# A minibinder on the helical face of a UPF0033 protein

The binder covered a surface built from two helices and a neighbouring loop on a UPF0033 domain-containing protein from Bacillota. A proline, a valine and a tryptophan formed a nonpolar patch there, bordered by charged side chains.

Target sequence: MEIKIDLTGEVCPVPLWRVQEELKKLQPGDKITVITDFSRSVRNIVDLAVRLKYEYDLEEISPGIWEVSVIKG

Starting binder, 85 residues: SVRERFMERIRRKPESEQRRIFRAIGRFAEELVRRGVTEKREALRVVRELLRDEPEALAVLEEFLRAMPEEEFKDLIEEFIRMAQ

A model of the two together, with the target as the first chain:
């Protein structure tokens, strides 16, 4: 299962906190994808994935707009 | 958790109010890290000082902190430190 959330316009701590709450609801193998226009949120979400040892991917899909994905392990 | 309940309550507010509250949380987090605050009582003093001119955001954050168990607060501070790096 994959859920997608548009968090453009949101800044710390909202994007990170939203990802944490959704990950609790997901099952192993499920994916959350976030769209954000705040680069620090990208870093914070990737840092979370690394700490949890979850796979992640990120892509700048247009100038200043990032798509960050985390797969629950 | 107290954070989950507060996130839900904040999301029911108008968007402009949500943004103000979340920006206040961000400023508060930066200030706690800058001052090295690790205790809830001290954090309550900081939030009252920092947000004295923003009574609605102050009321929300003060209720948030008062409701939060000390153990959850310590996890929150560790998270704020990580975000600041």

Every structure and effect on binding described here was computed rather than measured. Each variant introduced swaps into the best binder so far, called the reference.

## The nonpolar patch and its border

In p.Phe22Ala/p.Ile25Met, the original side chains lay against target Val14 and Pro13, respectively. The pair was predicted to be harmless but was not kept. Ala22 touched target Glu10 and Val14, while Met25 spanned Pro13, Val14 and Trp17, perhaps compensating for the missing ring.

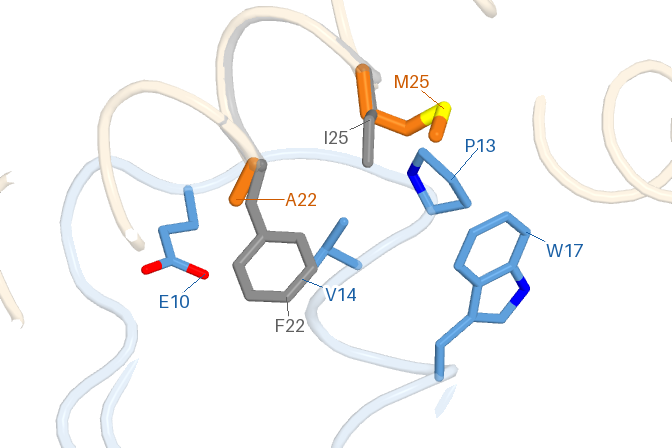
Swaps p.Phe22Ala/p.Ile25Met, old binder overlaid on the new pose, with old side chains gray, new ones orange, and target Glu10, Pro13, Val14 and Trp17 blue. Dashes in these pictures mark polar contacts in a single prediction; a bond that most other predictions lack is treated as absent in the text.

Variant p.Arg3Thr/p.Glu79Met replaced residues that both contacted target Trp17 and hydrogen-bonded to Gln20. It was predicted to bind worse. No reliable pose emerged to explain why.

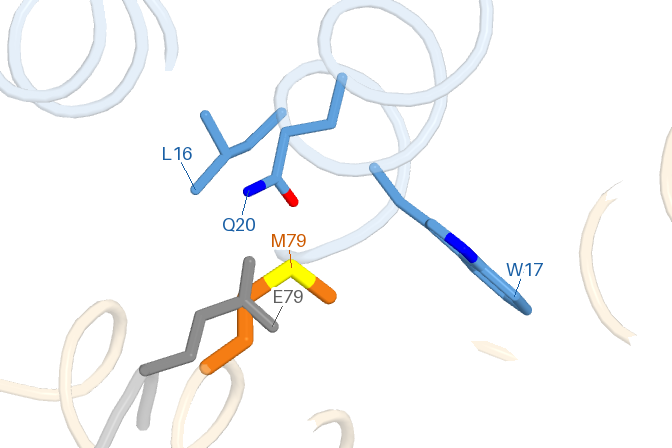
Swap p.Glu79Met beside target Leu16, Trp17 and Gln20.

Before p.Met7Leu/p.Arg11Lys/p.Phe22Leu, binder Met7 rested on target Trp17, Arg11 sat near the like-charged Arg18, and Phe22 covered Val14. The variant underperformed in silico. Its placement was uncertain, though even these conservative swaps may have disturbed the fit.

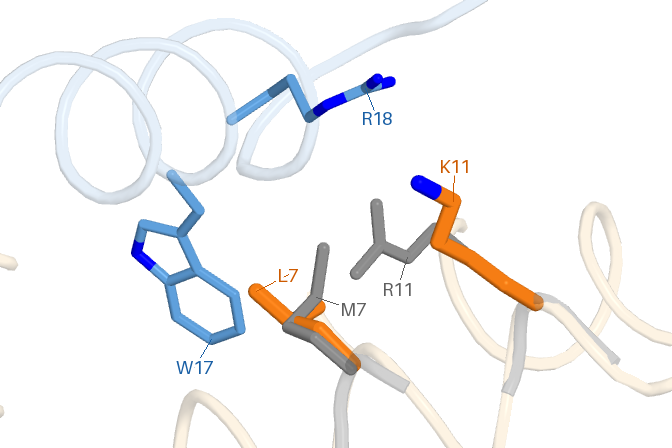
Swaps p.Met7Leu/p.Arg11Lys overlaid on the earlier pose, with target Trp17 and Arg18.

With p.Arg3Leu/p.Gly26Trp/p.Arg82Tyr, the binder exchanged an arginine on target Trp17, a glycine grazing Cys12 and Pro13, and an arginine against Arg51. It was expected to be a weaker binder. No trustworthy pose resulted; tryptophan may have been too bulky for the glycine's space.

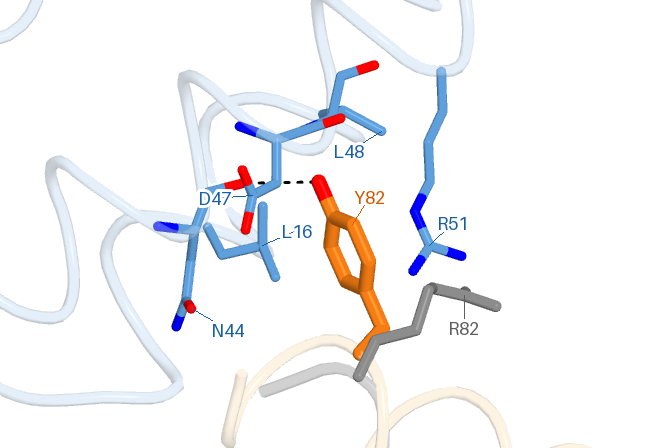
Swap p.Arg82Tyr near target Asn44, Asp47 and Arg51.

Variant p.Ile25Leu/p.Arg82Tyr/p.Met83Asp altered the contacts with target Pro13 and Arg51, plus a methionine lying across Pro13, Leu16 and Asn44. Predicted binding was about unchanged, and the start remained the reference. Leu25 reached target Trp17, while Tyr82 hydrogen-bonded to target Arg43 and Asp47, and Asp83 to Asn44. These gains possibly offset the methionine's lost packing.

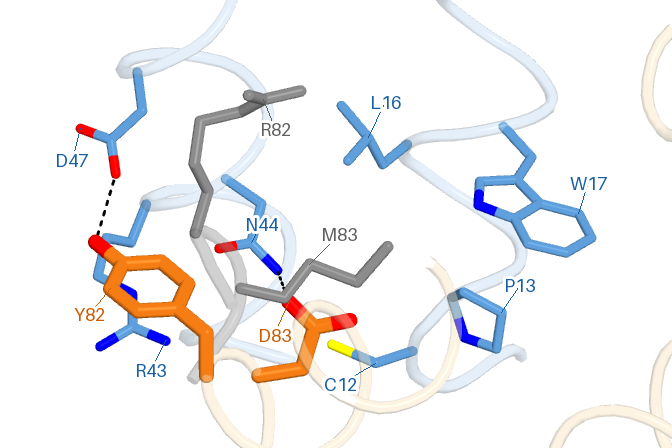
Swaps p.Arg82Tyr/p.Met83Asp with target Cys12, Arg43, Asn44 and Asp47.

In p.Glu4Tyr/p.Glu79His, the first glutamate had formed a salt bridge with target Lys24, and the second had hydrogen-bonded to Trp17 and Gln20. The modelled interface deteriorated. Without a dependable pose, the loss of those polar contacts was only a possible cause.

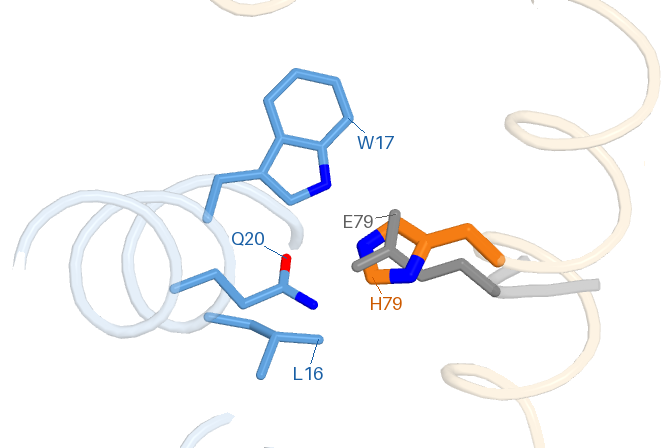
Swap p.Glu79His beside target Leu16, Trp17 and Gln20.

## Between target Cys12 and Trp17

Variant p.Phe80Gln/p.Ala84Met replaced a ring resting on target Trp17 and an alanine with no steady partner. It was predicted to bind better and became the reference. Gln80 touched target Pro13 and hydrogen-bonded to the Cys12 backbone, while the Met84 backbone bonded to target Arg40. This anchoring may have outweighed the loss of binder Glu79's hydrogen bonds, though neither swap was tested alone.

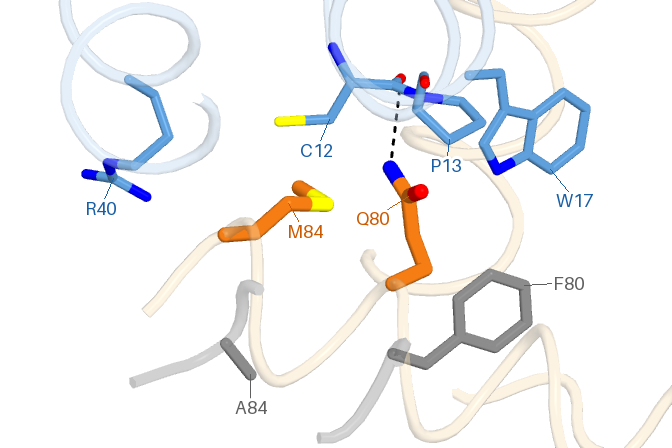
Swaps p.Phe80Gln/p.Ala84Met with target Cys12, Pro13, Trp17 and Arg40.

Before p.Arg3Phe/p.Arg11Pro/p.Phe22Gly, binder Arg3 touched target Trp17, Arg11 now paired with Glu21 and Glu22, and Phe22 covered Val14 and Arg18. The variant was expected to be a far weaker binder. It could not be placed reliably, but proline and glycine both tend to destabilize helices, and neither could supply the old side-chain contacts.

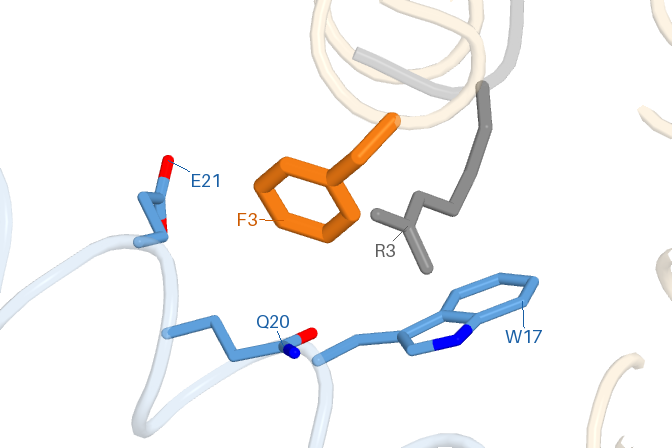
Swap p.Arg3Phe overlaid on the earlier pose, with target Trp17, Gln20 and Glu21.

The swaps p.Arg3Trp/p.Glu4Arg/p.Glu79Phe affected, respectively, packing against target Trp17, the Lys24 salt bridge and a faint contact with Leu16. They were predicted to be very harmful. The pose was unresolved; added bulk and a positive charge facing that lysine were plausible causes.

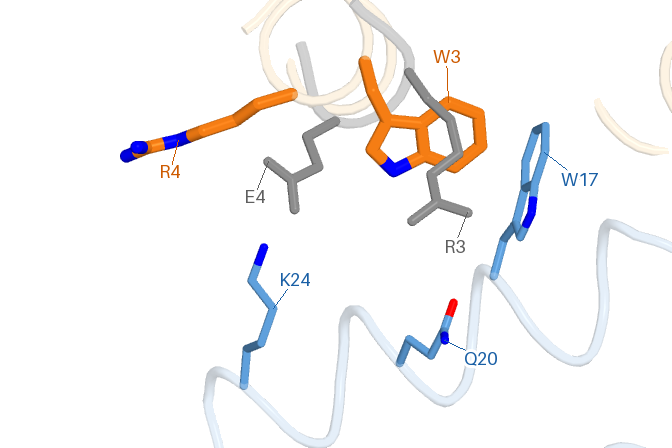
Swaps p.Arg3Trp/p.Glu4Arg overlaid on the earlier pose, with target Trp17, Gln20 and Lys24.

## Binder helix 2 and the target loop

In p.Phe22Tyr/p.Glu30Gln, the phenylalanine had covered target Val14 and Arg18, while the glutamate had no lasting contact. The modelled interface improved greatly, and both swaps were carried forward. Tyr22 kept the ring's partners, while Gln30 met target Val11 and hydrogen-bonded to the Cys12 backbone. Binder Ala29 also settled against target Pro13. An amide can donate a hydrogen bond where a carboxylate cannot, which may have helped, although the swaps' shares were inseparable.

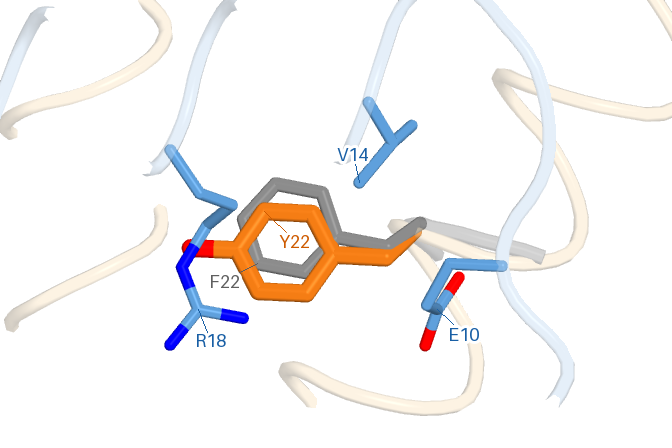
Swap p.Phe22Tyr beside target Glu10, Val14 and Arg18.

Variant p.Arg3Leu/p.Ala29Leu/p.Gln30Arg changed the residues touching target Trp17, Pro13 and the Val11–Cys12 stretch, respectively. It underperformed badly in silico. No convincing pose was found, but larger side chains may have crowded the loop.

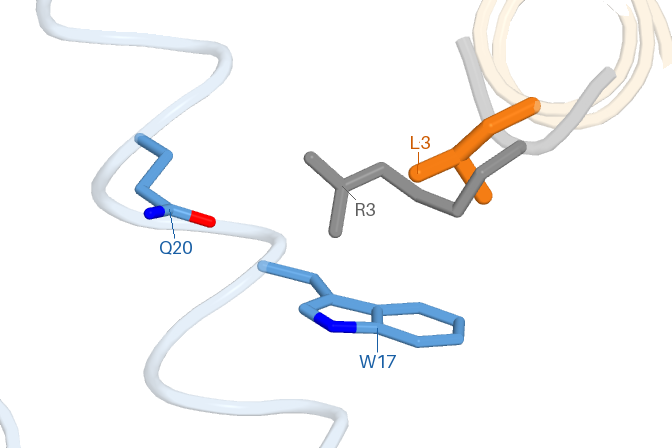
Swap p.Arg3Leu overlaid on the earlier pose, with target Trp17 and Gln20.

Before p.Arg19Asp/p.Arg23Asp, binder Arg19 only brushed the target, whereas Arg23 bonded to the backbone of target Thr8 and Gly9 and formed a salt bridge with Glu10. The variant was predicted to bind far worse. Both aspartates sat near Glu10, suggesting that attraction had turned into repulsion.

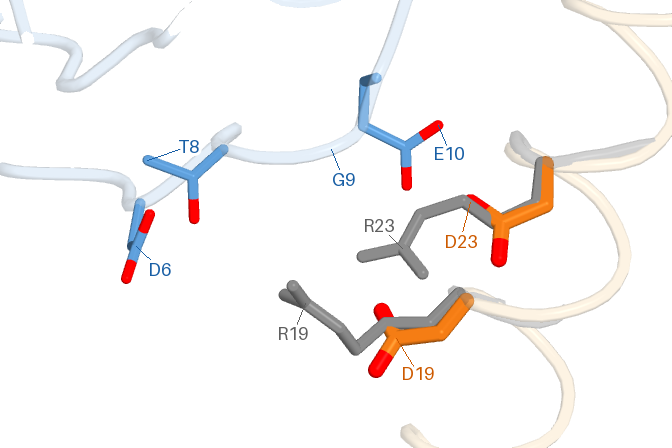
Swaps p.Arg19Asp/p.Arg23Asp with target Asp6, Thr8, Gly9 and Glu10.

## The charged rim and the central packing

Variant p.Glu4Arg/p.Met83His replaced the partner of target Lys24 and a methionine nestled among Cys12, Pro13, Leu16 and Asn44. The pair was predicted to be harmful. Arg4 gained a salt bridge to target Glu21 but lay near the positive Lys24, and His83 retained only target Arg43 and Asn44. Repulsion and lost nonpolar packing could both have contributed.

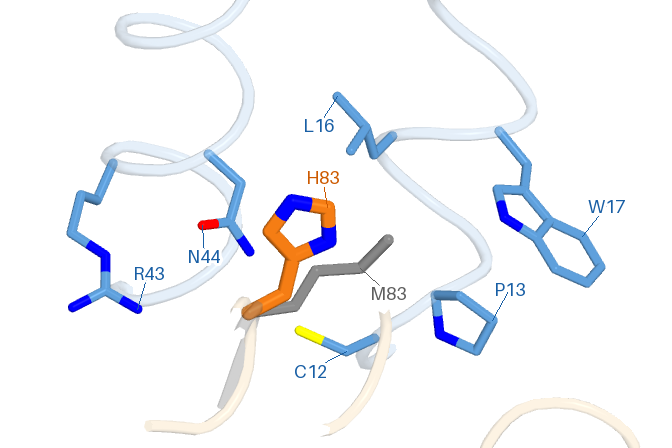
Swap p.Met83His among target Cys12, Pro13, Leu16, Arg43 and Asn44.

In p.Arg3Glu/p.Glu4Asp/p.Ile25Leu, the old residues had contacted target Trp17, Lys24 and the Pro13–Val14 pair, respectively. The modelled interface deteriorated. Those contacts survived, but Asp4 lay near the like-charged target Glu21. Binder Arg11 also lost its bridge to target Glu22, and binder Ala29 and Gln80 slipped off Pro13, so the cost may have been spread widely.

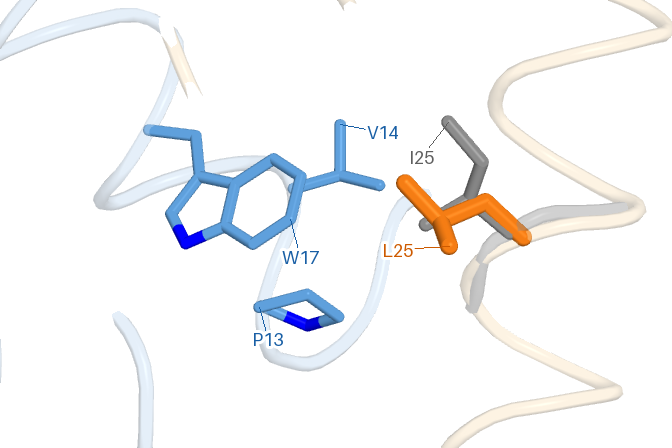
Swap p.Ile25Leu with target Pro13, Val14 and Trp17.

The swaps p.Tyr22Trp/p.Gly26Asn/p.Ala29Glu enlarged a ring on target Val14 and Arg18, a glycine skimming Val11 through Val14, and an alanine on Pro13. The result was expected to be a much weaker binder. Its pose was uncertain; this face of helix 2 probably had little room to spare.

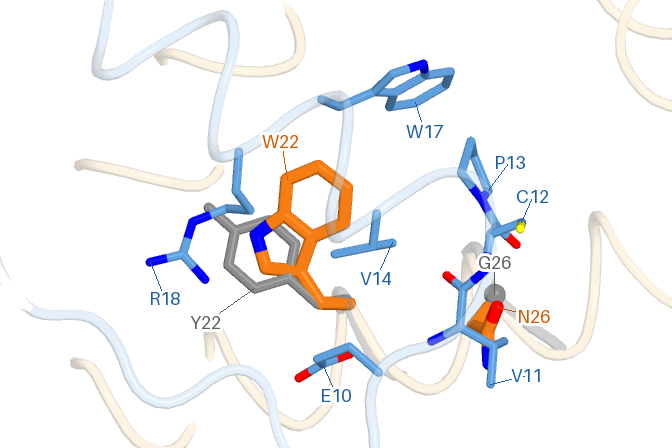
Swaps p.Tyr22Trp/p.Gly26Asn overlaid on the earlier pose, with target Glu10 through Val14, Trp17 and Arg18.

Variant p.Glu4Ser/p.Val47Leu/p.Glu63Asp changed the salt-bridge partner of target Lys24 and two residues without stable target contacts. It outperformed the reference in silico and replaced it. Ser4 hydrogen-bonded to target Glu21 and Lys24, while binder Leu47 and Asp63 still had no steady partners. Binder Glu8 paired with target Lys25, and Arg3 regained its bond to target Gln20. A small neutral hydroxyl may have suited this mixed-charge rim, though the other swaps could have acted indirectly.

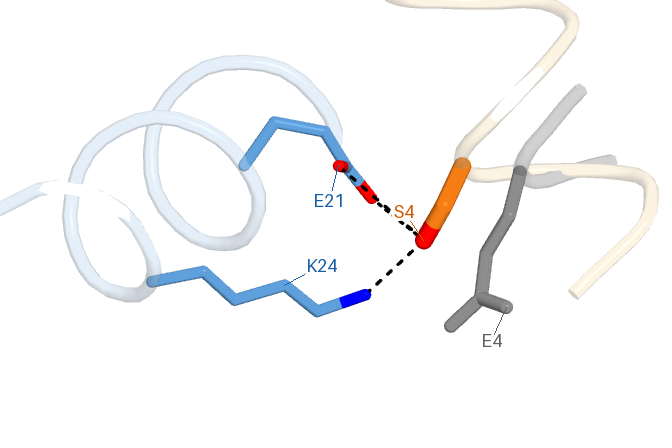
Swap p.Glu4Ser beside target Glu21 and Lys24.

Before p.Arg3Ile/p.Leu44Phe/p.Gln80Phe, binder Arg3 contacted target Trp17 and Gln20, Leu44 had no steady partner, and Gln80 engaged target Cys12 and Pro13. The combination was predicted to be helpful and was kept. Binder Ile3, Phe6 and the restored Phe80 all lay against target Trp17, although Phe64 left it. Phe80 also met Pro13, while binder Phe44 made no lasting target contact. Nonpolar packing around the tryptophan plausibly repaid the lost hydrogen bonds. Because swaps in both directions at position 80 accompanied gains, neither residue was shown to be better on its own.

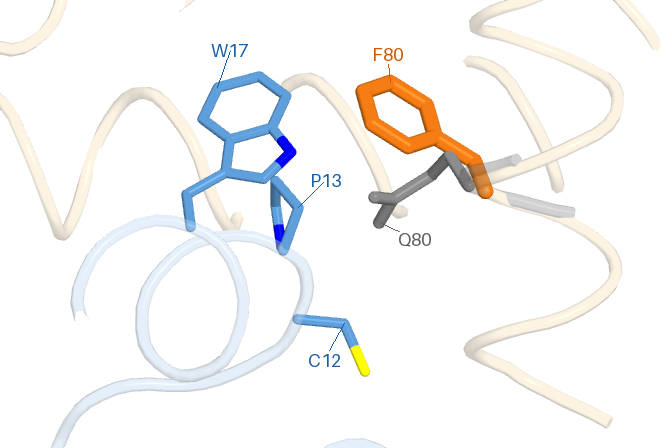
Swap p.Gln80Phe beside target Cys12, Pro13 and Trp17.

## The interface as a whole

This last variant was the best overall, with a confidently modelled interface, and was predicted to bind far better than the start. It carried p.Arg3Ile/p.Glu4Ser/p.Phe22Tyr/p.Glu30Gln/p.Leu44Phe/p.Val47Leu/p.Glu63Asp/p.Ala84Met.

Final binder: SVISRFMERIRRKPESEQRRIYRAIGRFAQELVRRGVTEKREAFRVLRELLRDEPEALAVLEDFLRAMPEEEFKDLIEEFIRMMQ

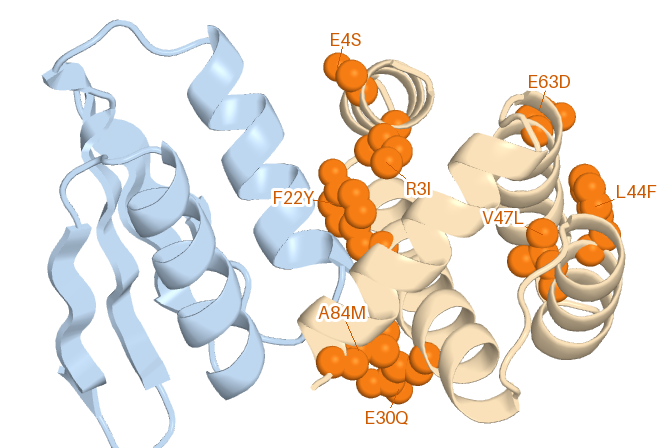
The final complex, with the target pale blue, the binder pale orange and side chains that differ from the start as orange spheres.

The predictions favored nonpolar side chains around target Trp17, supplied by binder Ile3, Phe6, Met7, Leu76 and Phe80, with Ile25 and Met83 covering target Pro13. Along helix 2, they favored tyrosine at 22 against target Val14 and Arg18, arginine at 23 opposite Glu10, and small residues at 26 and 29. Binder Gln30 arrived with a large predicted gain, although its loop contacts were not evident in the final model. At the edges, the preferred design set Ser4 by target Glu21 and Glu8 by Lys25, and the backbone of binder residues 83 to 85 bonded to target Arg40, Arg43 and Asn44.

Since swaps always came in groups, the warnings were tentative. The predictions disfavored acids facing target Glu10, bulk at binder positions 26 and 29, arginine at position 4, and proline or glycine in place of helical contact residues.